# Reshaping a nanobody against a DUF192 protein

The target is a DUF192 domain-containing protein from a Paracoccaceae bacterium, possibly just one domain of it.

Target sequence: MIWYFVSLLKFALPVFSGLFLYGNILNASDDSFCDPENLEIVTTNKLLLYKVEVADTVYTRQKGLMNRKHLPSNRGMLFIFDRLHYAKMWMKNTSVVLDIIFVNELGIITKIIREAEPFSLKIHSSNRPVKFVLEVPSFGKNSNLINVGNSISHCYIENK

Starting nanobody, numbered sequentially like the target: QVQLQESGGGLVQAGGSLRLSCAASGHTDNLASMGWFRQAPGKEREFVGAIIVDDGETSYADSVKDRFTISRDNAKNTVYLEMNNLKPEDTAVYYCAARTFVRLPSGRTTLIPYWGQGTQVTVSS

Folding the sequences together gives this model.
Amino acid sequence: MIWYFVSLLKFALPVFSGLFLYGNILNASDDSFCDPENLEIVTTNKLLLYKVEVADTVYTRQKGLMNRKHLPSNRGMLFIFDRLHYAKMWMKNTSVVLDIIFVNELGIITKIIREAEPFSLKIHSSNRPVKFVLEVPSFGKNSNLINVGNSISHCYIENK
Amino acid sequence: QVQLQESGGGLVQAGGSLRLSCAASGHTDNLASMGWFRQAPGKEREFVGAIIVDDGETSYADSVKDRFTISRDNAKNTVYLEMNNLKPEDTAVYYCAARTFVRLPSGRTTLIPYWGQGTQVTVSS
């Protein structure tokens, strides 16, 4: 509840320009209606479009993409954690071959696990504190364009 | 710098069709996407649809998904919005939007948005 009021106050003062701010460069993401399914990956030469499910509770994060028989190449899951932490992910009960993408609080990709083995209980660690994890199918049309240092844009991610 | 010029707005009866155009000019070498937003009186601006410049992939808001089509003329940097089966709730100012890739000093790539002036679409019952 209180967080929504704080966010609205940020946009309540756009007309008063007594202090010039540089936010104009990256301000478009909050100007539109938030659709949590829409996610973009900004690569060097392409904008990659995904439709994601959001996992932002203990239950949804633990379930993840378990027991999915099919996952179209433009689909995936965005895991959102309450705070920065060392994320640990696995492929328990997960039959789709996934890339596991670790993302810091600014939406920057810090590590990618490619072609994580289905059903494996191997733990994949972020090695650095992250706020988000993105899981997408490994063999999508543009999977090879996603690299460490690319940005993820989503209405629940504040890019700076 | 990218300049966006919209055209094709107007008055149309419910059930009718309308085609909007948006031409991009200026520094268009780094266009990432083009698309449409709309704003009805007393409402927030909302996403309508967009096209990825590189591969032509499109995305639409659910409210228009089966009635509106976005296409692009690659040679002219022009995006179109074909609006069919128009309803009174489609009445709004329609804004063309574009985003360009920008390389930051850090080496990261981000997007910068550009907006057209808007064109009025009015759907009468």

All structures and outcomes described here were computed, and none was measured in an experiment.

## Trial 1: T109L

The binder's Thr109, in CDR3, only grazed the target's Val42, Thr43, Thr44 and Ser151. The T109L variant was predicted to bind less strongly than the parent, and the substitution was dropped.

No reliable binding pose emerged. Leucine is larger than threonine and has no hydroxyl, so it may have fitted poorly beside this polar target loop.

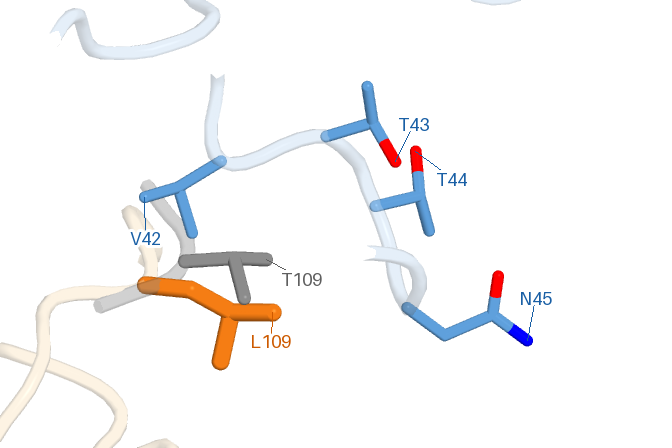
T109L beside the target's Val42, Thr43, Thr44 and Asn45, with the old side chain gray, the new one orange and target residues blue. Each close-up shows one of several predicted models, with close polar atoms joined by dashes; the description keeps to bonds found in a majority of the models.

## Trial 2: E57S, F101L and R108Q

In the binder's CDR2, Glu57 brushed the target's Leu49. In CDR3, Phe101 lay against the target's Val42, Asn45, Lys46 and Leu47, and Arg108 against its Ile108. The takeaway for this trio was a large improvement in predicted binding, and it became the parent.

The pose shifted, bringing the binder's Ala32 onto the target's Leu47. Ser57 still skimmed Leu49, Leu101 kept Asn45 and Lys46, and Gln108 lightly touched the target's Ile108, Gly149 and Ser151. Smaller side chains may have let the binder settle better, but no single substitution could be credited.

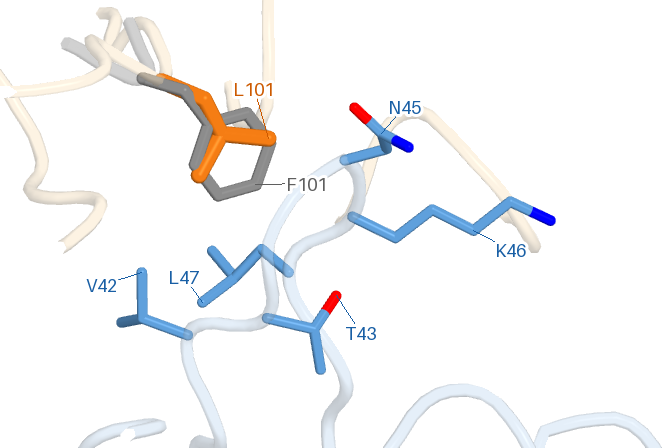
F101L near the target's Val42, Asn45, Lys46 and Leu47, with the old binder laid onto the new pose.

## Trial 3: L101D and R103Y

The binder's Leu101 rested on the target's Asn45 and Lys46, while its CDR3 neighbor Arg103 just reached the target's Thr44. For this variant, predicted affinity declined sharply, and the parent stayed.

The variant had no dependable pose. Aspartate might seem a natural partner for Lys46, but it gives up leucine's nonpolar surface and is costly to shield from water. The tyrosine could also have contributed.

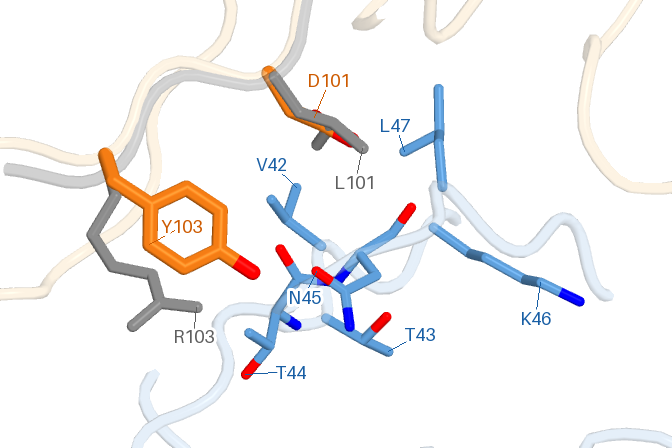
L101D and R103Y laid onto the parent's pose, near the target's Thr44, Asn45 and Lys46.

## Trial 4: I52F, S57Y and R103H

The binder's Ile52, in CDR2, sat against the target's Leu47 and Leu49. Ser57 and Arg103 made glancing contact with the target's Leu49 and Thr44, respectively. Carrying these substitutions, the binder was expected to attach far less firmly, so they were discarded.

Its placement on the target was uncertain. Two new aromatic rings near the same leucine-rich strand may have crowded it, although the histidine's part could not be separated out.

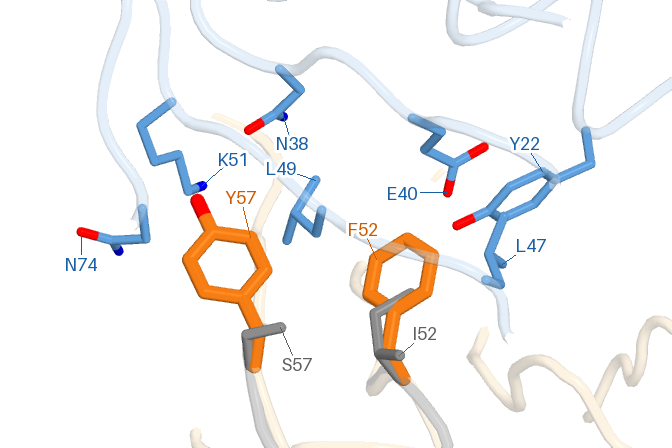
I52F and S57Y laid onto the parent's pose, near the target's Glu40, Leu47, Leu49 and Lys51.

## Trial 5: A32W and P113Q

The binder's Ala32, in CDR1, nestled against the target's Leu47, while Pro113 in CDR3 had no lasting target contact in this parent. After A32W and P113Q, the binder was predicted to bind much more loosely, and neither was kept.

No convincing pose was found. Tryptophan probably needed more room than alanine's methyl group had occupied, and losing proline could also have loosened CDR3.

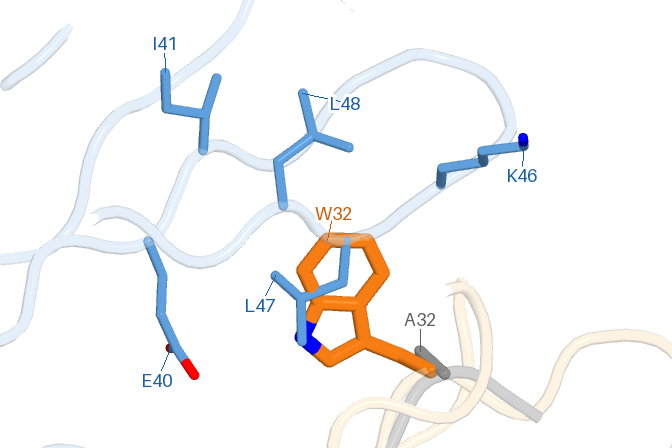
A32W laid onto the parent's pose, near the target's Lys46, Leu47 and Leu48.

## Trial 6: S59N

The binder's Ser59, in CDR2, lightly touched the target's Asn38 and Lys51. In the prediction, the S59N variant bound less strongly than the parent, so serine stayed.

Asn59 pressed against Asn38 in a shifted pose and no longer reached Lys51. Both side chains can form hydrogen bonds, but the shorter serine perhaps fitted better beside these polar partners. Closer contact with one residue did not make a better interface.

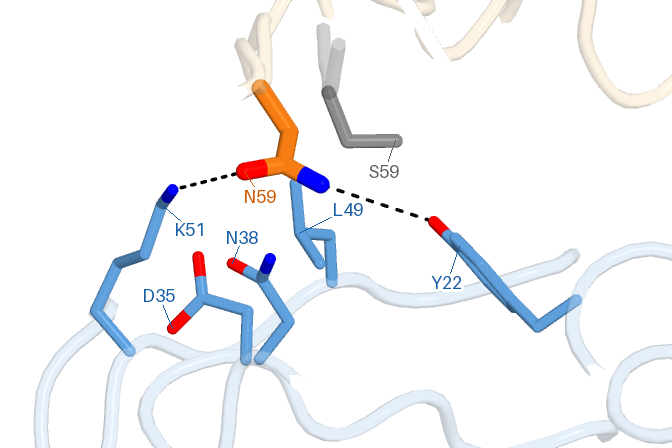
S59N beside the target's Asp35, Asn38, Leu49 and Lys51.

## Trial 7: R99K and L101R

The binder's Arg99, in CDR3, formed a salt bridge with the target's Glu40, and Leu101 leaned on the target's Asn45 and Lys46. Here, predicted binding deteriorated badly, and the pair was rejected.

The variant lacked a trustworthy pose. Lysine keeps arginine's charge but not its reach or its broad hydrogen-bonding group. Meanwhile, Arg101 would bring a positive charge close to the target's Lys46. Either could have been responsible.

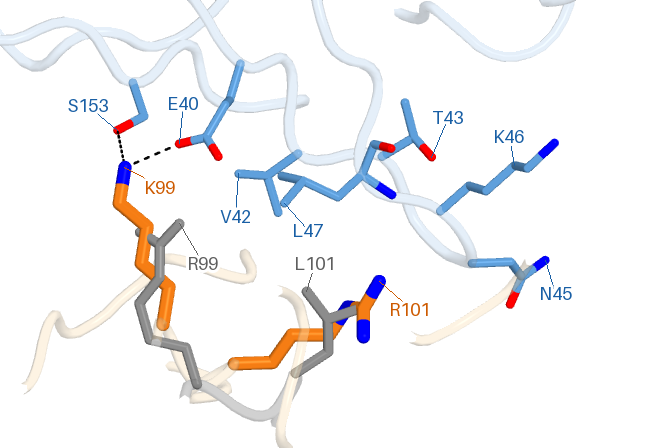
R99K and L101R near the target's Glu40, Asn45, Lys46 and Leu47.

## Trial 8: D54Y

The binder's Asp54, in CDR2, lay against the target's Lys46 and formed a salt bridge with it. For the D54Y variant, computed affinity improved, making it the new parent.

The pose adjusted, and Tyr54 kept contact with Lys46 while extending to the target's Leu48 and Leu145. A ring can cover both leucine side chains and the hydrocarbon stem of a lysine. That broader packing probably outweighed the lost salt bridge, since charge pairs near water often contribute little.

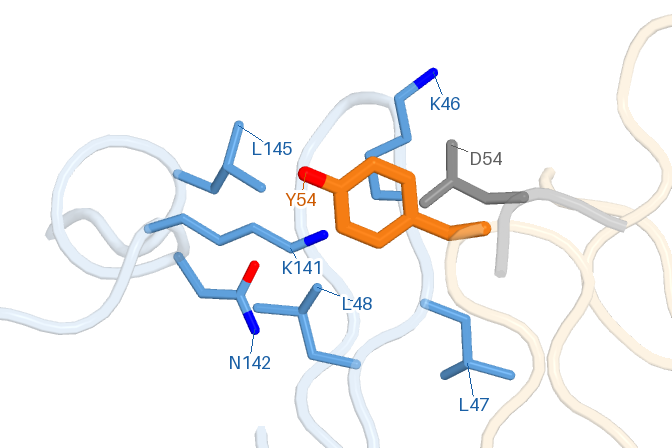
D54Y beside the target's Lys46, Leu48 and Leu145.

## Trial 9: R103K

The binder's Arg103 had only a faint contact with the target's Thr44. Carrying R103K, the binder was expected to attach about as firmly as before, and the parent was retained.

Lys103 made no consistent target contact. The pose moved, and the binder's framework residue Trp115 met the target's Val6, without a net benefit. Position 103 was probably too peripheral for this exchange to matter.

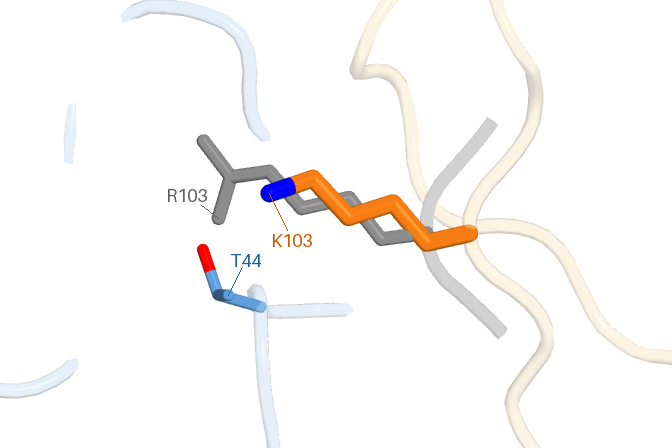
R103K near the target's Thr44.

## Trial 10: A50K and L101M

The binder's Ala50, in CDR2, had no steady partner on the target, while Leu101 sat on the target's Asn45 and Lys46. After A50K and L101M, the binder was predicted to bind tighter, and both were carried forward.

Lys50 formed a salt bridge with the target's Glu40, and Met101 kept the contacts leucine had made. As the pose shifted, the binder's Thr109 gained a hydrogen bond to the backbone of the target's Thr44. The new charge pair was a plausible source of the gain, though this trial did not isolate it.

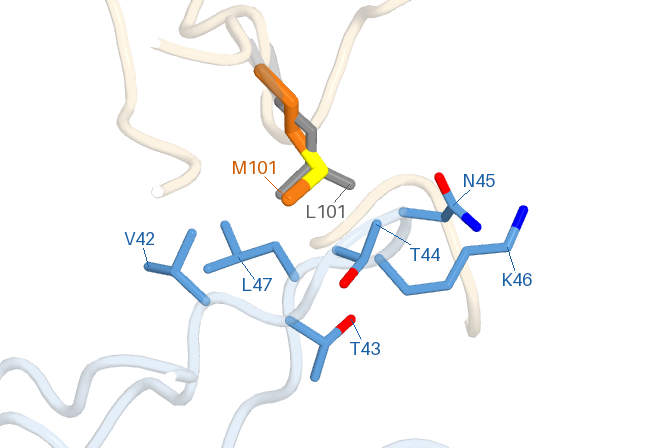
L101M beside the target's Thr44, Asn45, Lys46 and Leu47.

## Trial 11: R103L

The binder's Arg103 still only grazed the target's Thr44. The R103L variant was modelled to bind about as strongly as the parent, so arginine remained.

Leu103 found no steady contact, while the binder's Thr109 settled against Thr44 in an altered pose. With both lysine and leucine tolerated, neither arginine's shape nor its charge seemed important here.

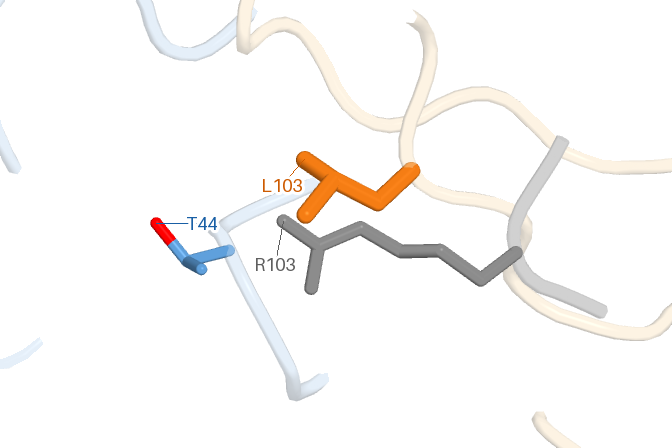
R103L near the target's Thr44.

## Trial 12: Y54G and R103K

The binder's Tyr54 covered the target's Lys46, Leu48 and Leu145, and Arg103 skimmed the target's Thr44. The takeaway for this pair was that predicted binding deteriorated, and the parent stood.

The pose changed, and neither new residue held on to the target. Because R103K alone had made little difference in an earlier parent, removing the tyrosine ring was the likelier cause. Glycine has no side chain to cover those leucines.

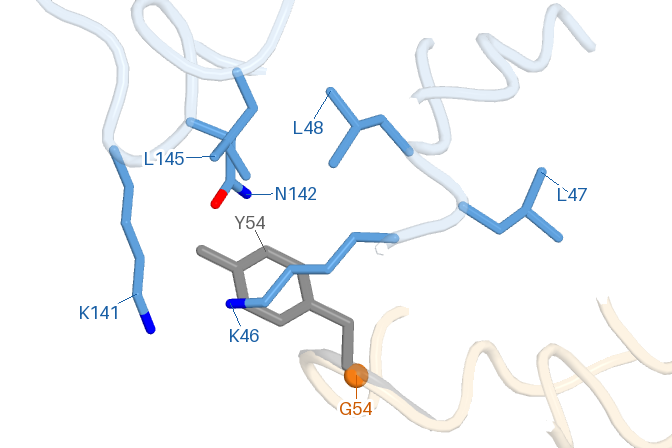
Y54G near the target's Lys46, Leu48 and Leu145.

## Trial 13: A32S, L111M and P113T

The binder's Ala32 and its CDR3 residue Leu111 both rested on the target's Leu47, with Leu111 also meeting Val42. Pro113 brushed the target's Leu26. For this variant, computed affinity fell steeply, and all three substitutions were dropped.

No well-defined pose remained. Serine would put a hydroxyl against a nonpolar surface, methionine would change the fit at Val42 and Leu47, and threonine would relax proline's hold on the backbone. Several modest disturbances may have added up.

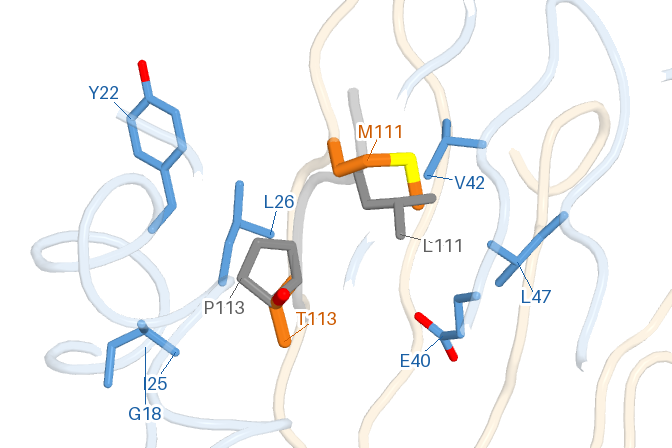
L111M and P113T laid onto the parent's pose, near the target's Leu26, Val42 and Leu47.

## Trial 14: M101F

The binder's Met101 lay along the target's Asn45 and Lys46. Carrying M101F, which restored the starting residue, the binder was predicted to attach with roughly equal firmness. Methionine stayed.

Phe101 additionally reached the target's Val42 and Leu47, but the pose shifted. The binder's Thr109 came to rest against the target's Thr44 while losing both its hydrogen bond to that residue's backbone and its contact with Val42. The gains and losses may have cancelled, a reminder to look beyond the substituted residue.

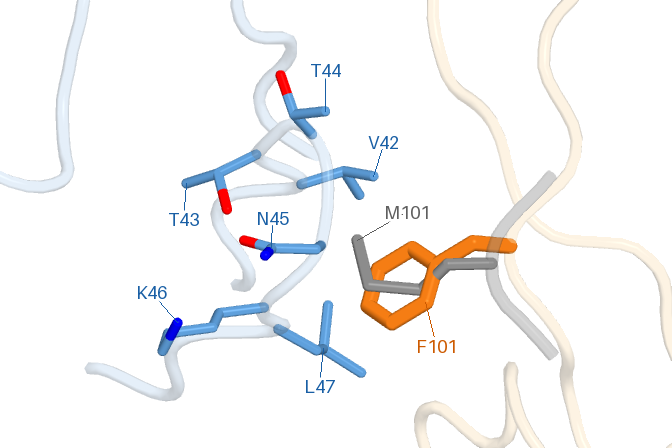
M101F beside the target's Val42, Asn45, Lys46 and Leu47.

## Trial 15: I52Y and L111Y

The binder's Ile52 touched the target's Leu47 and Leu49, and Leu111 touched its Val42 and Leu47. After I52Y and L111Y, the binder was expected to bind far more loosely, and the parent was kept.

The variant could not be placed reliably. Two bulky, hydroxyl-tipped rings around the target's Leu47 probably overfilled a snug patch. This echoed the earlier trial containing I52F, although neither tested position 52 alone.

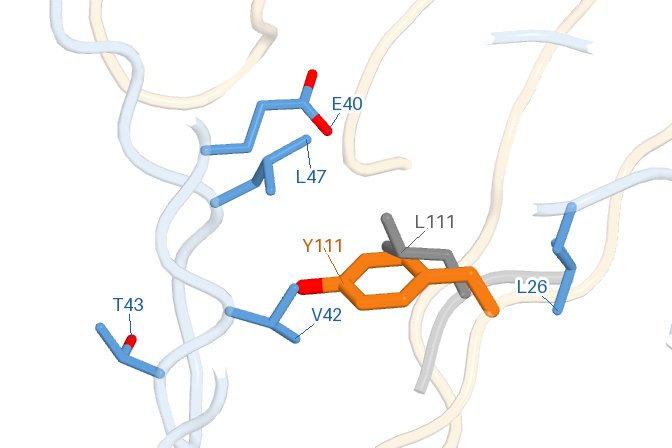
L111Y laid onto the parent's pose, near the target's Glu40, Val42 and Leu47.

## Trial 16: K50A and S57L

The binder's Lys50 formed a salt bridge with the target's Glu40, and Ser57 by now sat against the target's Leu49. This variant was predicted to bind much less strongly than the parent and was set aside.

Ala50 had no steady target contact, while Leu57 touched the target's Leu49 and Asn74 in a shifted pose. Losing the salt bridge probably hurt. However, earlier parents had managed with Ala50, so the larger residue at 57 may have shared the blame.

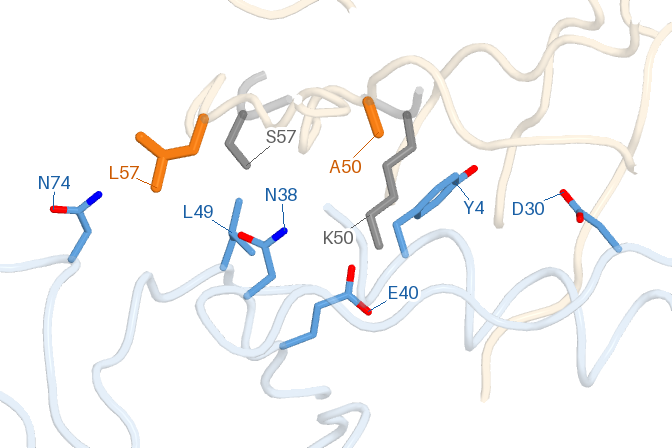
K50A and S57L near the target's Glu40, Leu49 and Asn74.

## The final design

The best design overall came from trial 10 and was predicted to bind far better than the start, with a confidently modelled interface. It carried A50K, D54Y, E57S, F101M and R108Q.

Final sequence: QVQLQESGGGLVQAGGSLRLSCAASGHTDNLASMGWFRQAPGKEREFVGKIIVYDGSTSYADSVKDRFTISRDNAKNTVYLEMNNLKPEDTAVYYCAARTMVRLPSGQTTLIPYWGQGTQVTVSS

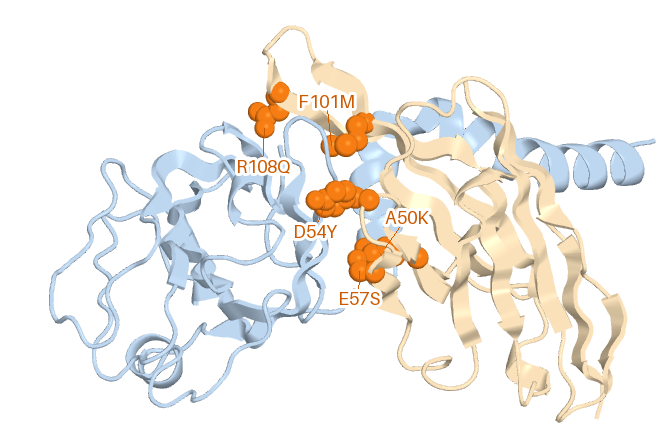
The whole final complex, with the target pale blue, the binder pale orange and side chains that differ from the start shown as orange spheres.

## What this target wants from a binder

The predictions favored compact nonpolar side chains around the target's Val42, Leu47 and Leu49, supplied by the binder's Ala32, Ile52 and Leu111. Aromatic bulk paid off at binder position 54, where tyrosine spanned the target's Lys46, Leu48 and Leu145. Binder position 101 suited a nonpolar residue against the target's Asn45 and Lys46, with methionine and phenylalanine comparable.

They also favored positive charge facing the target's Glu40, from the binder's Lys50 and Arg99, the latter also pairing with the target's Asp30. Small polar binder residues completed the fit: Ser57 lay against Leu49, Ser59 hydrogen-bonded to Asn38 and Lys51, and Thr109 to the backbone of Thr44. The binder's Gln108 bonded to the target's Gly149 backbone. From the framework, Phe47 and Ala61 met the target's Phe33, and Trp115 met its Ile25. Binder position 103 appeared to matter little.

The predictions argued directly against asparagine at binder position 59 and leucine at 109. With less certainty, because these came in combinations, they argued against rings at 32, 52 and 111, bulk at 57, charge at 101, glycine at 54, and replacing Lys50, Arg99 or Pro113.